The target is the pentacotripeptide-repeat region of a PRORP domain-containing protein from the plant *Ensete ventricosum*. Repeats of this family are built from helices and commonly bind RNA. The chemical problem at this site is its mixture of surfaces. An oily patch, including Phe25, Met34, Pro35, Phe40 and Val43, needs covering by nonpolar side chains, yet it is bordered by acidic Glu30 and Glu31 on one side and by basic Lys55, Arg66 and Lys70 on others. A binder must fill the first without leaving the charges poorly matched.

Target sequence: MSHFGRLRSLALPFMALEPKLLELFHEMQEEGLMPNSVTFVAVLTVCGHAGLVDKGIRIFESMKQRCNIKSGVEHYGCAVDLLARSGRLSEALNVIAKVP

The binder is a nanobody, a single antibody domain that makes contact mainly through three loops, CDR1 to CDR3. Residues are numbered sequentially along each chain.

Starting binder sequence: QVQLQESGGGLVAAGGSLRLSCAASGNDFSSYAYGWYRQAPGKERELVASIGTSGRANYADSVKGRFTISRDNAKNTVYLAMASLKPEDTAVYYCAAGRFPGDPDDPDSIEFFAYWGQGTQVTVSS

Co-folded model of the target and the binder:
């Protein structure tokens, strides 16, 4: 299983920034594996499970602006889930409206 | 914070060679991974090569065997040696620096592609 496949697996369910996730990040750093769309799905999922709503939204918005990574359906889903679970429904609807 | 400046681009004949340099300013050069990306007109930016903190290198299939990425921690510089250049290698080449979080409780420590250079043009004539 690739490092990115392992990253996606570790981002499921409640496991926010687990020691295993950080160990995987460390391995990726040493091996020069650059972040991609899968990395952002994992990070946004972790933010959702940890209740880090504002951080998650900032990371979601930074994908294009700082990281030049195009947001996909999974990223939009993570952002909507973040907002909806925290009761920020107007913002969640606004994100839904932007889904291509 | 890191600032990146690419150099070494230019016009070169097919089959030729160039070496790109990415000078990084900042105190923490050795803690970052670096990548070279390229963007041809009308195409999306793509990862060409990357190098980890261990010095391990990765390459896109289209450049394997022709390009070599390296890092010199003493000079705070990342290099891309390009050989056997083809017209399809024509693009603006960007250096990027980033690192994954080391602190499990602070996702703000994530610096994915946090720093980018301005780019250097490589043009390969047929």
């Amino acid at each position: 299983m690739s490092h990115f496949g392992r990253l996606r697996s570790l981002a499921l369910p409640f496991m926010a920034l687990e020691p295993k996730l950080l160990e995987l990040f460390h391995e990726m750093q040493e091996e020069g594996l650059m972040p991609n769309s899968v990395t952002f799905v994992a990070v946004l999922t972790v933010c959702g499970h940890a209740g880090l709503v504002d951080k998650g939204i900032r990371i979601f918005e930074s994908m294009k602006q700082r990281c030049n990574i195009k947001s996909g359906v999974e990223h939009y889903g993570c952002a909507v889930d973040l907002l909806a679970r925290s009761g920020r429904l107007s913002e969640a609807l606004n994100v839904i409206a932007k889904v291509p | 914070q890191v600032q990146l400046q690419e150099s070494g681009g230019g016009l070169v004949a097919a089959g030729g060679s160039l070496r790109l340099s990415c000078a990084a300013s900042g105190n923490d050069f050795s803690s970052y991974a670096y990548g070279w990306y390229r963007q041809a007109p009308g195409k999306e930016r793509e990862l060409v090569a990357s190098i980890g903190t261990s010095g391990r290198a990765n390459y896109a299939d289209s450049v394997k065997g022709r390009f070599t990425i390296s890092r010199d921690n003493a000079k705070n510089t990342v290099y891309l040696a390009m050989a056997s250049l083809k017209p399809e290698d024509t693009a603006v080449y960007y250096c990027a620096a980033g690192r994954f979080p080391g602190d499990p409780d602070d996702p703000d420590s994530i610096e994915f592609f946090a720093y980018w250079g301005q780019g250097t043009q490589v043009t390969v004539s047929s």

Every structure and every verdict below is computed; nothing here has been measured in a laboratory.

In the starting model, the binder's CDR2 handles the acidic edge: Arg56 forms a salt bridge with target Glu31, and the Asn58 side chain hydrogen-bonds to the backbone of target Glu31 and Gly32. CDR3 covers the oily patch, with Phe100, Phe112 and Phe113 as its main aromatic residues.

## Variant 1: G98F and I110V

These two CDR3 mutations are predicted to strengthen binding, and the variant becomes the best design so far. Gly98 offers only a backbone hydrogen bond to target Gln29. Phe98 gives that up and packs against target Met34 and Pro35 instead. Ile110 has no steady contact, while Val110 rests on target Lys55 and Ile59. The likely gain is more nonpolar surface against the oily patch, though the two mutations are not separated.

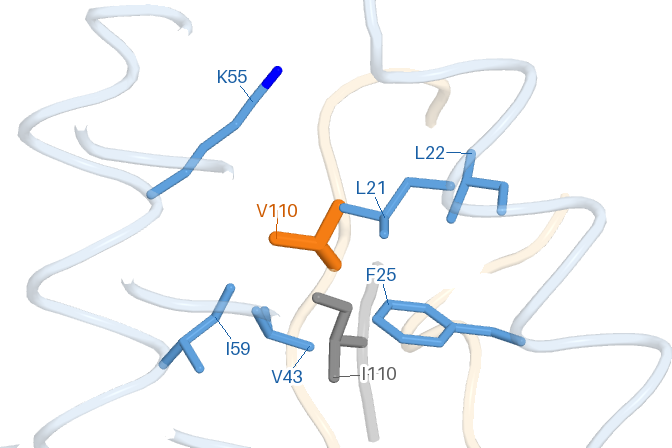
I110V in close-up, with the old side chain gray, the new one orange, and target residues including Val43, Lys55 and Ile59 blue. These views use one predicted model apiece and draw its polar contacts as dashes; the description keeps to bonds found in a majority of the models.

## Variant 2: F98R, F100W and P107V

This CDR3 trio is predicted to be strongly harmful, so the best design so far stands. Arg98 keeps contact with target Pro35 but loses Met34. Trp100 keeps Phe25, Gln29 and Pro35 but loses Met28, and Val107 gains a contact with Lys55 as Val110 loses its own. A plausible reason is that a charged arginine suits a nonpolar surface poorly. The trio cannot show how much Trp100 or Val107 contributes.

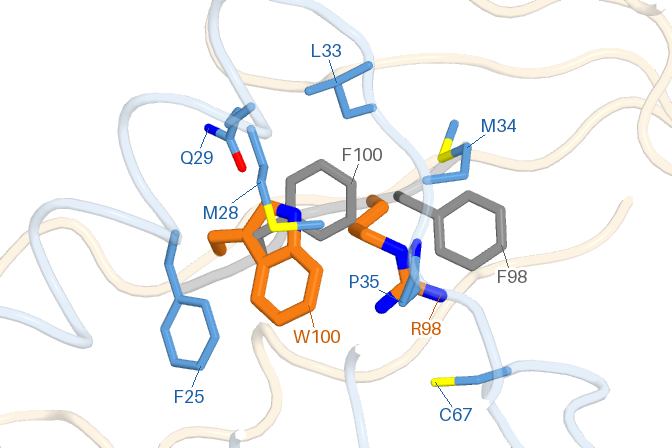
F100W and F98R in close-up, with target residues including Phe25, Met34 and Pro35.

## Variant 3: T53A, S54I and F98V

Predicted affinity decreases with this set, and the variant is not carried forward. In CDR2, Ala53 keeps a backbone hydrogen bond to target Gln29 but loses side-chain packing there. Ile54 still packs on target Glu30, but cannot make the side-chain hydrogen bond that Ser54 makes to that residue's backbone. Val98 still touches target Met34 and Pro35. The loss of a polar partner at position 54 may matter, as may the smaller side chain at 98.

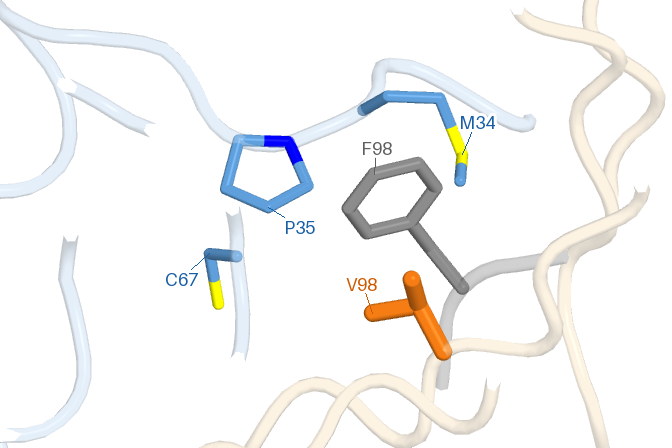
F98V in close-up, with target residues Met34, Pro35 and Cys67.

## Variant 4: F100W and A114W

This pair is favored by the calculation and becomes the best design so far. Trp100 packs on target Phe25 and Val43 and keeps its backbone hydrogen bond to Gln29, though it gives up packing on Met28, Gln29 and Pro35. The clearer change is at 114: Ala114 hardly meets the target, whereas Trp114 lies against Met34, Pro35 and Cys67. The binder's Glu44 also gains a salt bridge with target Lys70. A large aromatic side chain at 114 probably buries more of the oily surface, but Trp100 may share the credit.

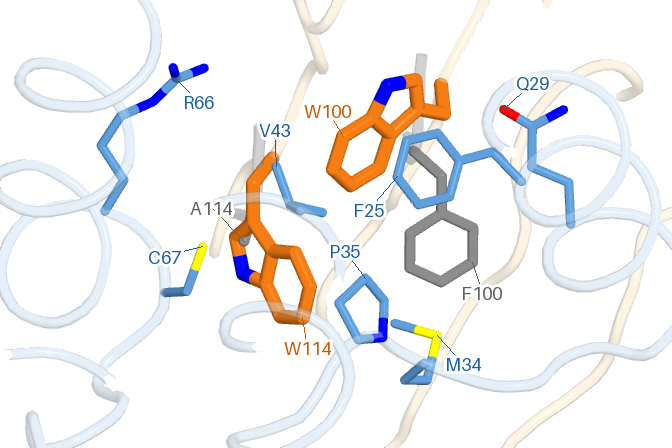
F100W and A114W in close-up, with target residues including Phe25, Val43, Met34, Pro35 and Cys67.

## Variant 5: W100Y and F112H

The calculation disfavors this pair, and the best design so far is kept. Tyr100 retains target Phe25 and the backbone bond to Gln29, but trades Val43 for Leu22. At 112, Phe packs on target Phe40, Ile59 and Cys67, while His112 has little more than a glancing contact with Arg66. Histidine is smaller and more polar than phenylalanine, which may explain the poorer cover. Several neighboring contacts appear, but they do not rescue the prediction.

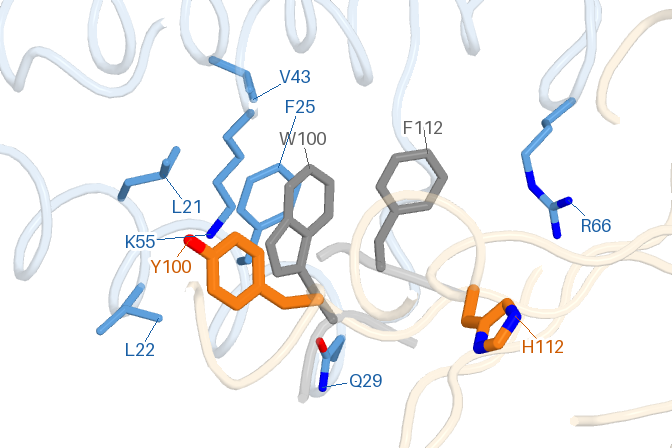
W100Y and F112H in close-up, with target residues including Phe25, Val43 and Arg66.

## Variant 6: A33L, G35I and F98L

This combination is predicted to destabilize the complex severely, and it is dropped. Leu33, in CDR1, adds target Gly32 to its existing contact with Gln29, and Ile35 now packs on Met34. Leu98 keeps Met34 and Pro35 but loses Gln29. Elsewhere, Ser50 loses Met34 and the Glu44 salt bridge with Lys70 disappears. The added bulk at 35 may disturb the neighboring fit, but the blame cannot be assigned to one mutation.

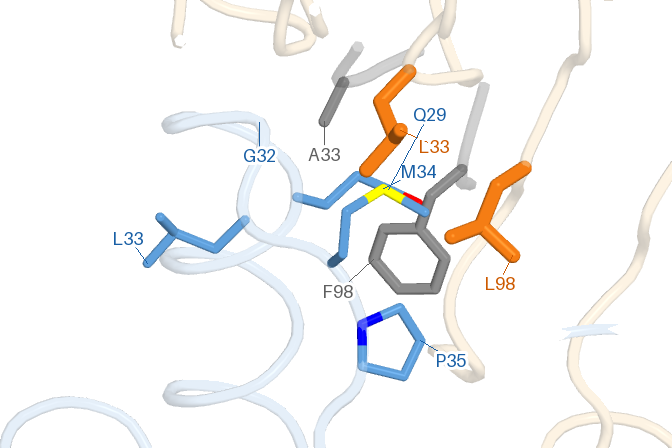
F98L and A33L in close-up, with target residues including Gln29, Gly32, Met34 and Pro35.

## Variant 7: A33G and G35D

Predicted binding weakens greatly with these CDR1 mutations, so the variant is set aside. Gly33 nearly loses the contact Ala33 has with target Gln29. Asp35 gains a salt bridge with target Arg66, an attractive pairing on paper. Meanwhile Ser50 loses both its hydrogen bond to the Gly32 backbone and its packing on Met34, and Phe98 leaves Met34 for Arg66. The new charge pair apparently does not repay those losses.

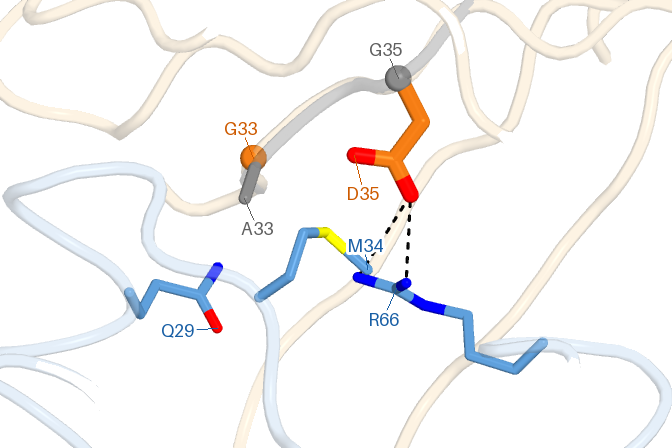
A33G and G35D in close-up, with the old binder laid onto the new pose and target residues Gln29, Met34 and Arg66.

## Variant 8: S50V, I51A and N58S

These three CDR2 mutations are predicted to be very harmful, and the best design so far remains in place. Val50 packs on target Gly32 and Met34 but lacks the side-chain hydrogen bond that Ser50 makes to the Gly32 backbone. Ser58 keeps a bond to the Gly32 backbone but not the one to Glu31. Position 51 changes little in contact. Lost polar pairing is a reasonable explanation, shared between positions 50 and 58.

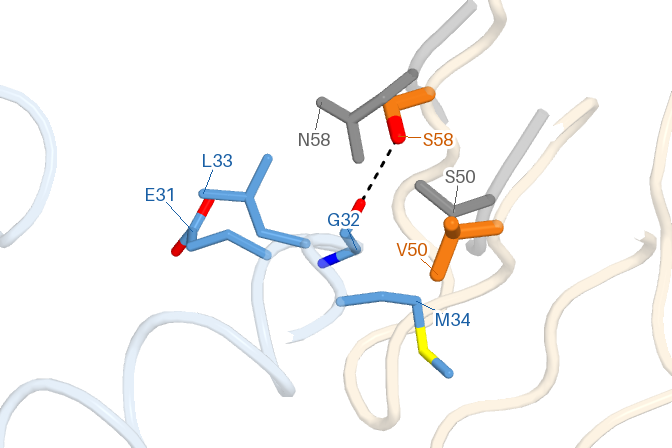
S50V and N58S in close-up, with target residues including Glu31, Gly32 and Met34.

## Variant 9: F98W and W100F

With these two aromatic mutations, predicted affinity decreases, and the variant does not advance. Trp98 keeps target Gln29 and Pro35 but exchanges Met34 for Met28. Phe100 keeps Phe25 and the backbone bond to Gln29 but exchanges Val43 for Leu22. Both positions remain aromatic, so the result suggests that the shape and placement of the rings matter, not aromaticity alone.

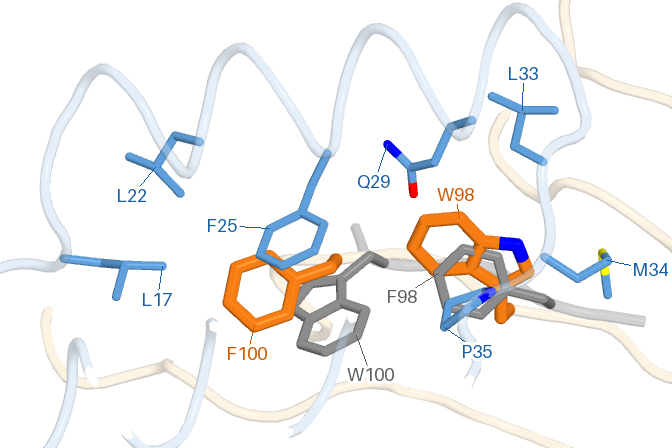
W100F and F98W in close-up, with target residues including Phe25, Gln29, Met34 and Pro35.

## Variant 10: G35Q and N58S

This pair is strongly disfavored by the calculation; the best design so far is unchanged. Gln35 gains packing on target Met34 and a side-chain hydrogen bond to the Gly32 backbone. Ser58, however, has no steady contact, where Asn58 bonds to the backbone of both Glu31 and Gly32. Leu47 and Ser50 also lose Met34, and Glu44 loses Lys70. Serine's shorter side chain may fail to reach, though the bulk added at 35 is an equally possible cause.

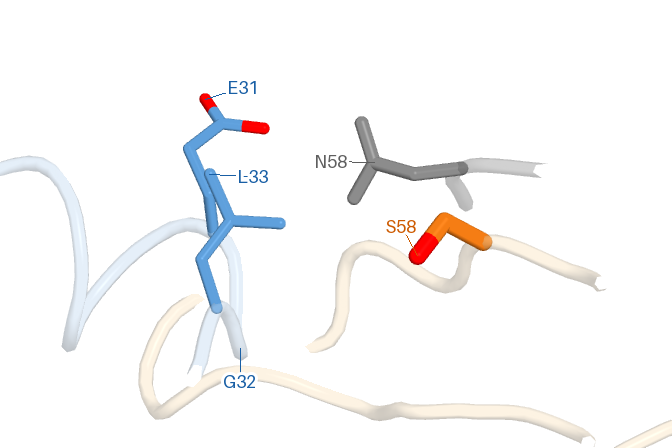
N58S in close-up, with target residues Glu31, Gly32 and Leu33.

## Variant 11: S31L, A33L and F112Y

This trio is predicted to stabilize the complex and becomes the best design so far. Leu31 has no steady contact, just like Ser31. Leu33 adds target Gly32 and Met34 to its contact with Gln29. Tyr112 keeps Phe40, Ile59, Cys67 and the backbone bond to Arg66, then adds packing on Arg66 and a side-chain hydrogen bond to Ser62. Tyrosine can plausibly serve both sides of this mixed surface, with an oily ring and a polar hydroxyl. The contacts favor 33 and 112 as contributors, without isolating either.

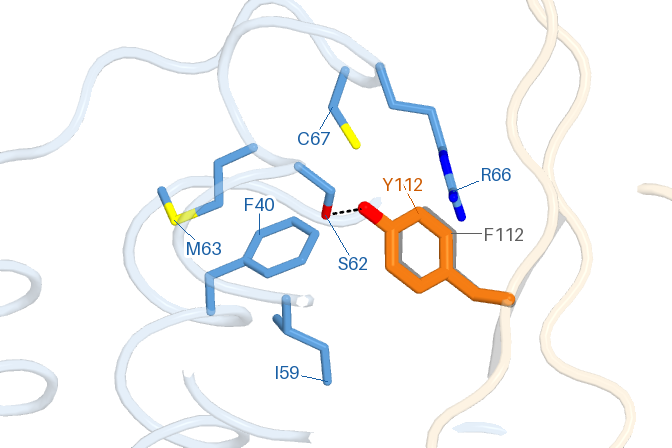
F112Y in close-up, with target residues including Phe40, Ile59, Ser62, Arg66 and Cys67.

## Variant 12: D28S and E111K

Together these mutations are predicted to weaken binding greatly, and they are not kept. Position 28, in CDR1, has no steady target contact before or after. Glu111 sits only at the edge of contact with target Arg58, and Lys111 has no steady contact. Replacing a negative charge with a positive one near an arginine could introduce repulsion. The contacts are too slight to account fully for so large a drop.

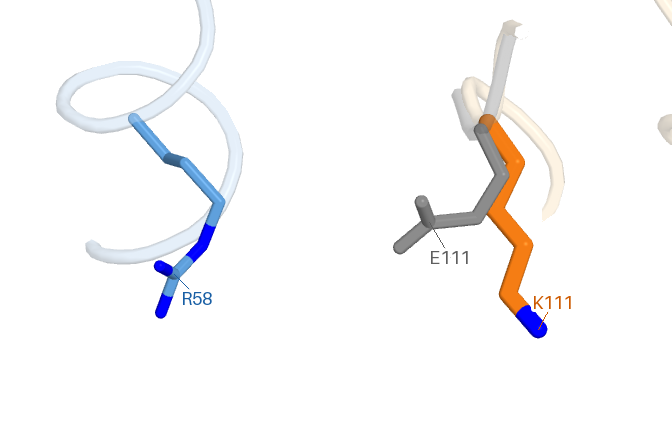
E111K in close-up, with target residue Arg58.

## Variant 13: L33E and Y112L

The prediction turns sharply against this pair, and the best design so far stays. The model does not settle on a reliable placement, so there are no new contacts to interpret. What is at stake is clear from the old ones: Leu33 packs on target Gln29, Gly32 and Met34, and Tyr112 joins Phe40, Ile59, Ser62, Arg66 and Cys67. A charged glutamate is a poor match for Met34, and leucine lacks tyrosine's ring and hydroxyl; either could contribute.

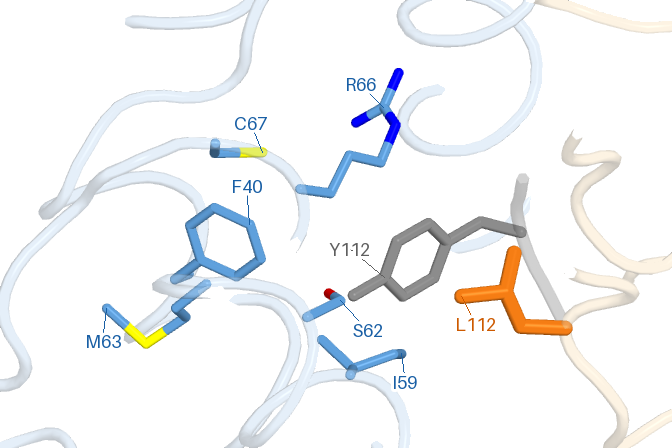
Y112L in close-up, with target residues including Phe40, Ile59, Ser62, Arg66 and Cys67.

## Variant 14: A96Y, F98S and V110W

This CDR3 set is predicted to be severely harmful and goes no further. Tyr96 gains packing on target Met34, but Ser98 loses nearly all of Phe98's contact with Gln29, Met34 and Pro35. Trp110 leaves Cys47 and Ile59 for Leu21 and Leu22. The salt bridge between the binder's Asp106 and target Lys55 is also lost, as is Tyr112's bond to Ser62. Small, polar serine probably covers the oily patch poorly, while tryptophan may be too large for valine's place.

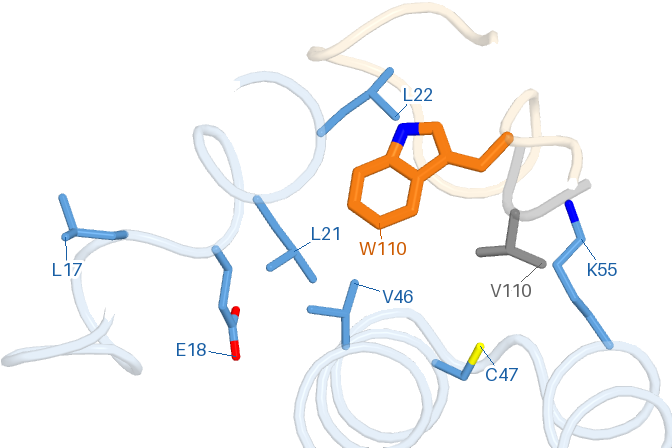
V110W in close-up, with target residues including Leu21, Leu22, Cys47 and Lys55.

## Variant 15: S54R and R56S

This CDR2 exchange is predicted to be harmless, with essentially no change, and the best design so far is retained. Arg54 gains a salt bridge with target Glu30 but loses Ser54's hydrogen bonds there. Ser56 still packs on target Glu31 but loses Arg56's salt bridge. One arginine facing the acidic pair is present either way, which may be why the prediction hardly moves.

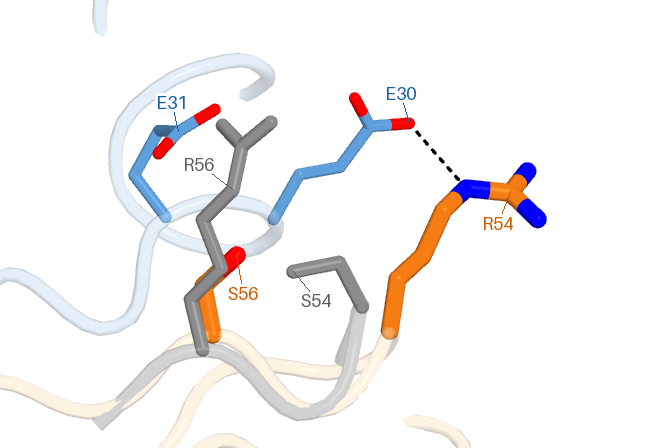
R56S and S54R in close-up, with target residues Glu30 and Glu31.

## Variant 16: Y112F and W114N

Predicted affinity decreases markedly here, so the variant is not adopted. Phe112 keeps target Phe40, Cys67 and the backbone bond to Arg66, but loses the side-chain hydrogen bond to Ser62 and packing on Ile59 and Arg66. Asn114 holds on to Arg66 and Cys67 but loses Met34 and Pro35. Small, polar asparagine likely covers the nonpolar surface less well than tryptophan, while the missing hydroxyl at 112 may add to the cost.

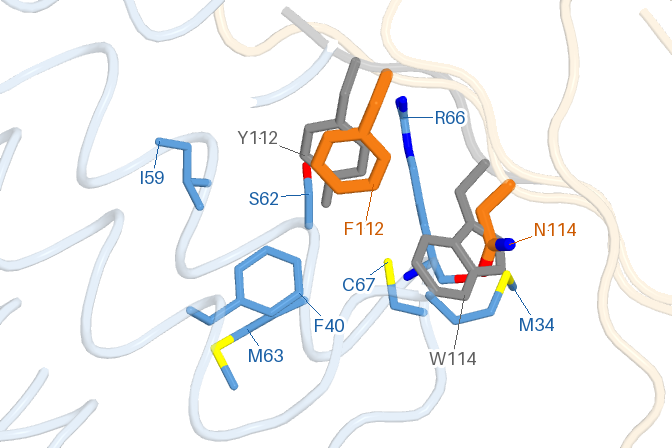
Y112F and W114N in close-up, with target residues including Met34, Phe40, Ser62, Arg66 and Cys67.

## Variant 17: A96M and W114K

This pair is predicted to destabilize the complex strongly, leaving the best design so far as it was. Again the model finds no dependable placement, so the new contacts cannot be read. Ala96 only brushes target Met34 beforehand, while Trp114 packs on Met34, Pro35, Arg66 and Cys67. Lysine would replace that broad aromatic surface with a positive charge near target Arg66, a plausible source of trouble, but Met96 is not cleared.

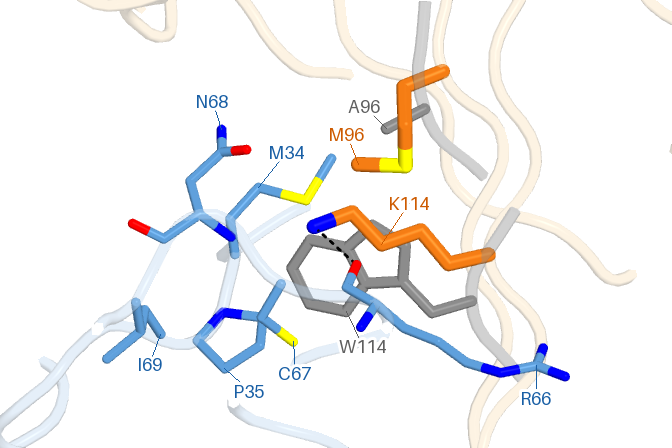
W114K and A96M in close-up, with target residues including Met34, Pro35, Arg66 and Cys67.

## The final design

The overall best is the variant with S31L, A33L and F112Y, built on the earlier gains G98F, I110V, F100W and A114W. Its predicted binding is far stronger than that of the starting design.

Final binder sequence: QVQLQESGGGLVAAGGSLRLSCAASGNDFSLYLYGWYRQAPGKERELVASIGTSGRANYADSVKGRFTISRDNAKNTVYLAMASLKPEDTAVYYCAAFRWPGDPDDPDSVEYFWYWGQGTQVTVSS

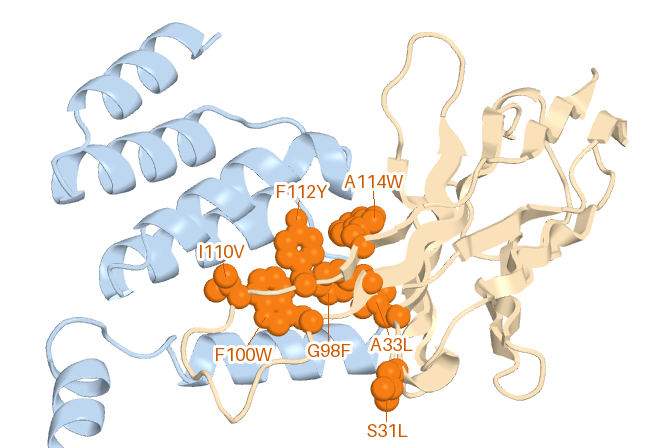
The whole final complex, with the target pale blue, the binder pale orange, and side chains that differ from the start shown as orange spheres.

## What this target wants from a binder

The predictions favor broad nonpolar cover in CDR3. Position 98 does best with phenylalanine: every replacement tried there, whether smaller, charged or a larger aromatic, belongs to a disfavored set. Tryptophan is the favored choice at 100 and 114, with the 114 side chain spanning target Met34, Pro35 and Cys67. Trp100 also appears in one harmful set, so its benefit depends on company or remains unproven alone. At 110, valine fits the favored designs, and tryptophan does not.

Position 112 favors tyrosine, which combines an oily ring with a hydrogen bond to target Ser62. Leucine at 33 is promising beside Gly35, but it also appears in a failed combination. Keeping glycine at 35 is prudent, since isoleucine, aspartate and glutamine all accompany large losses.

In CDR2, Asn58 deserves protection for its bonds to the backbone of target Glu31 and Gly32; both sets containing serine there fare much worse. An arginine at either 54 or 56 appears able to answer the acidic pair, Glu30 and Glu31. Near target Arg58 and Arg66, added positive charge looks risky. Most of these lessons come from mutations made together, so they are best treated as predicted preferences to test one at a time.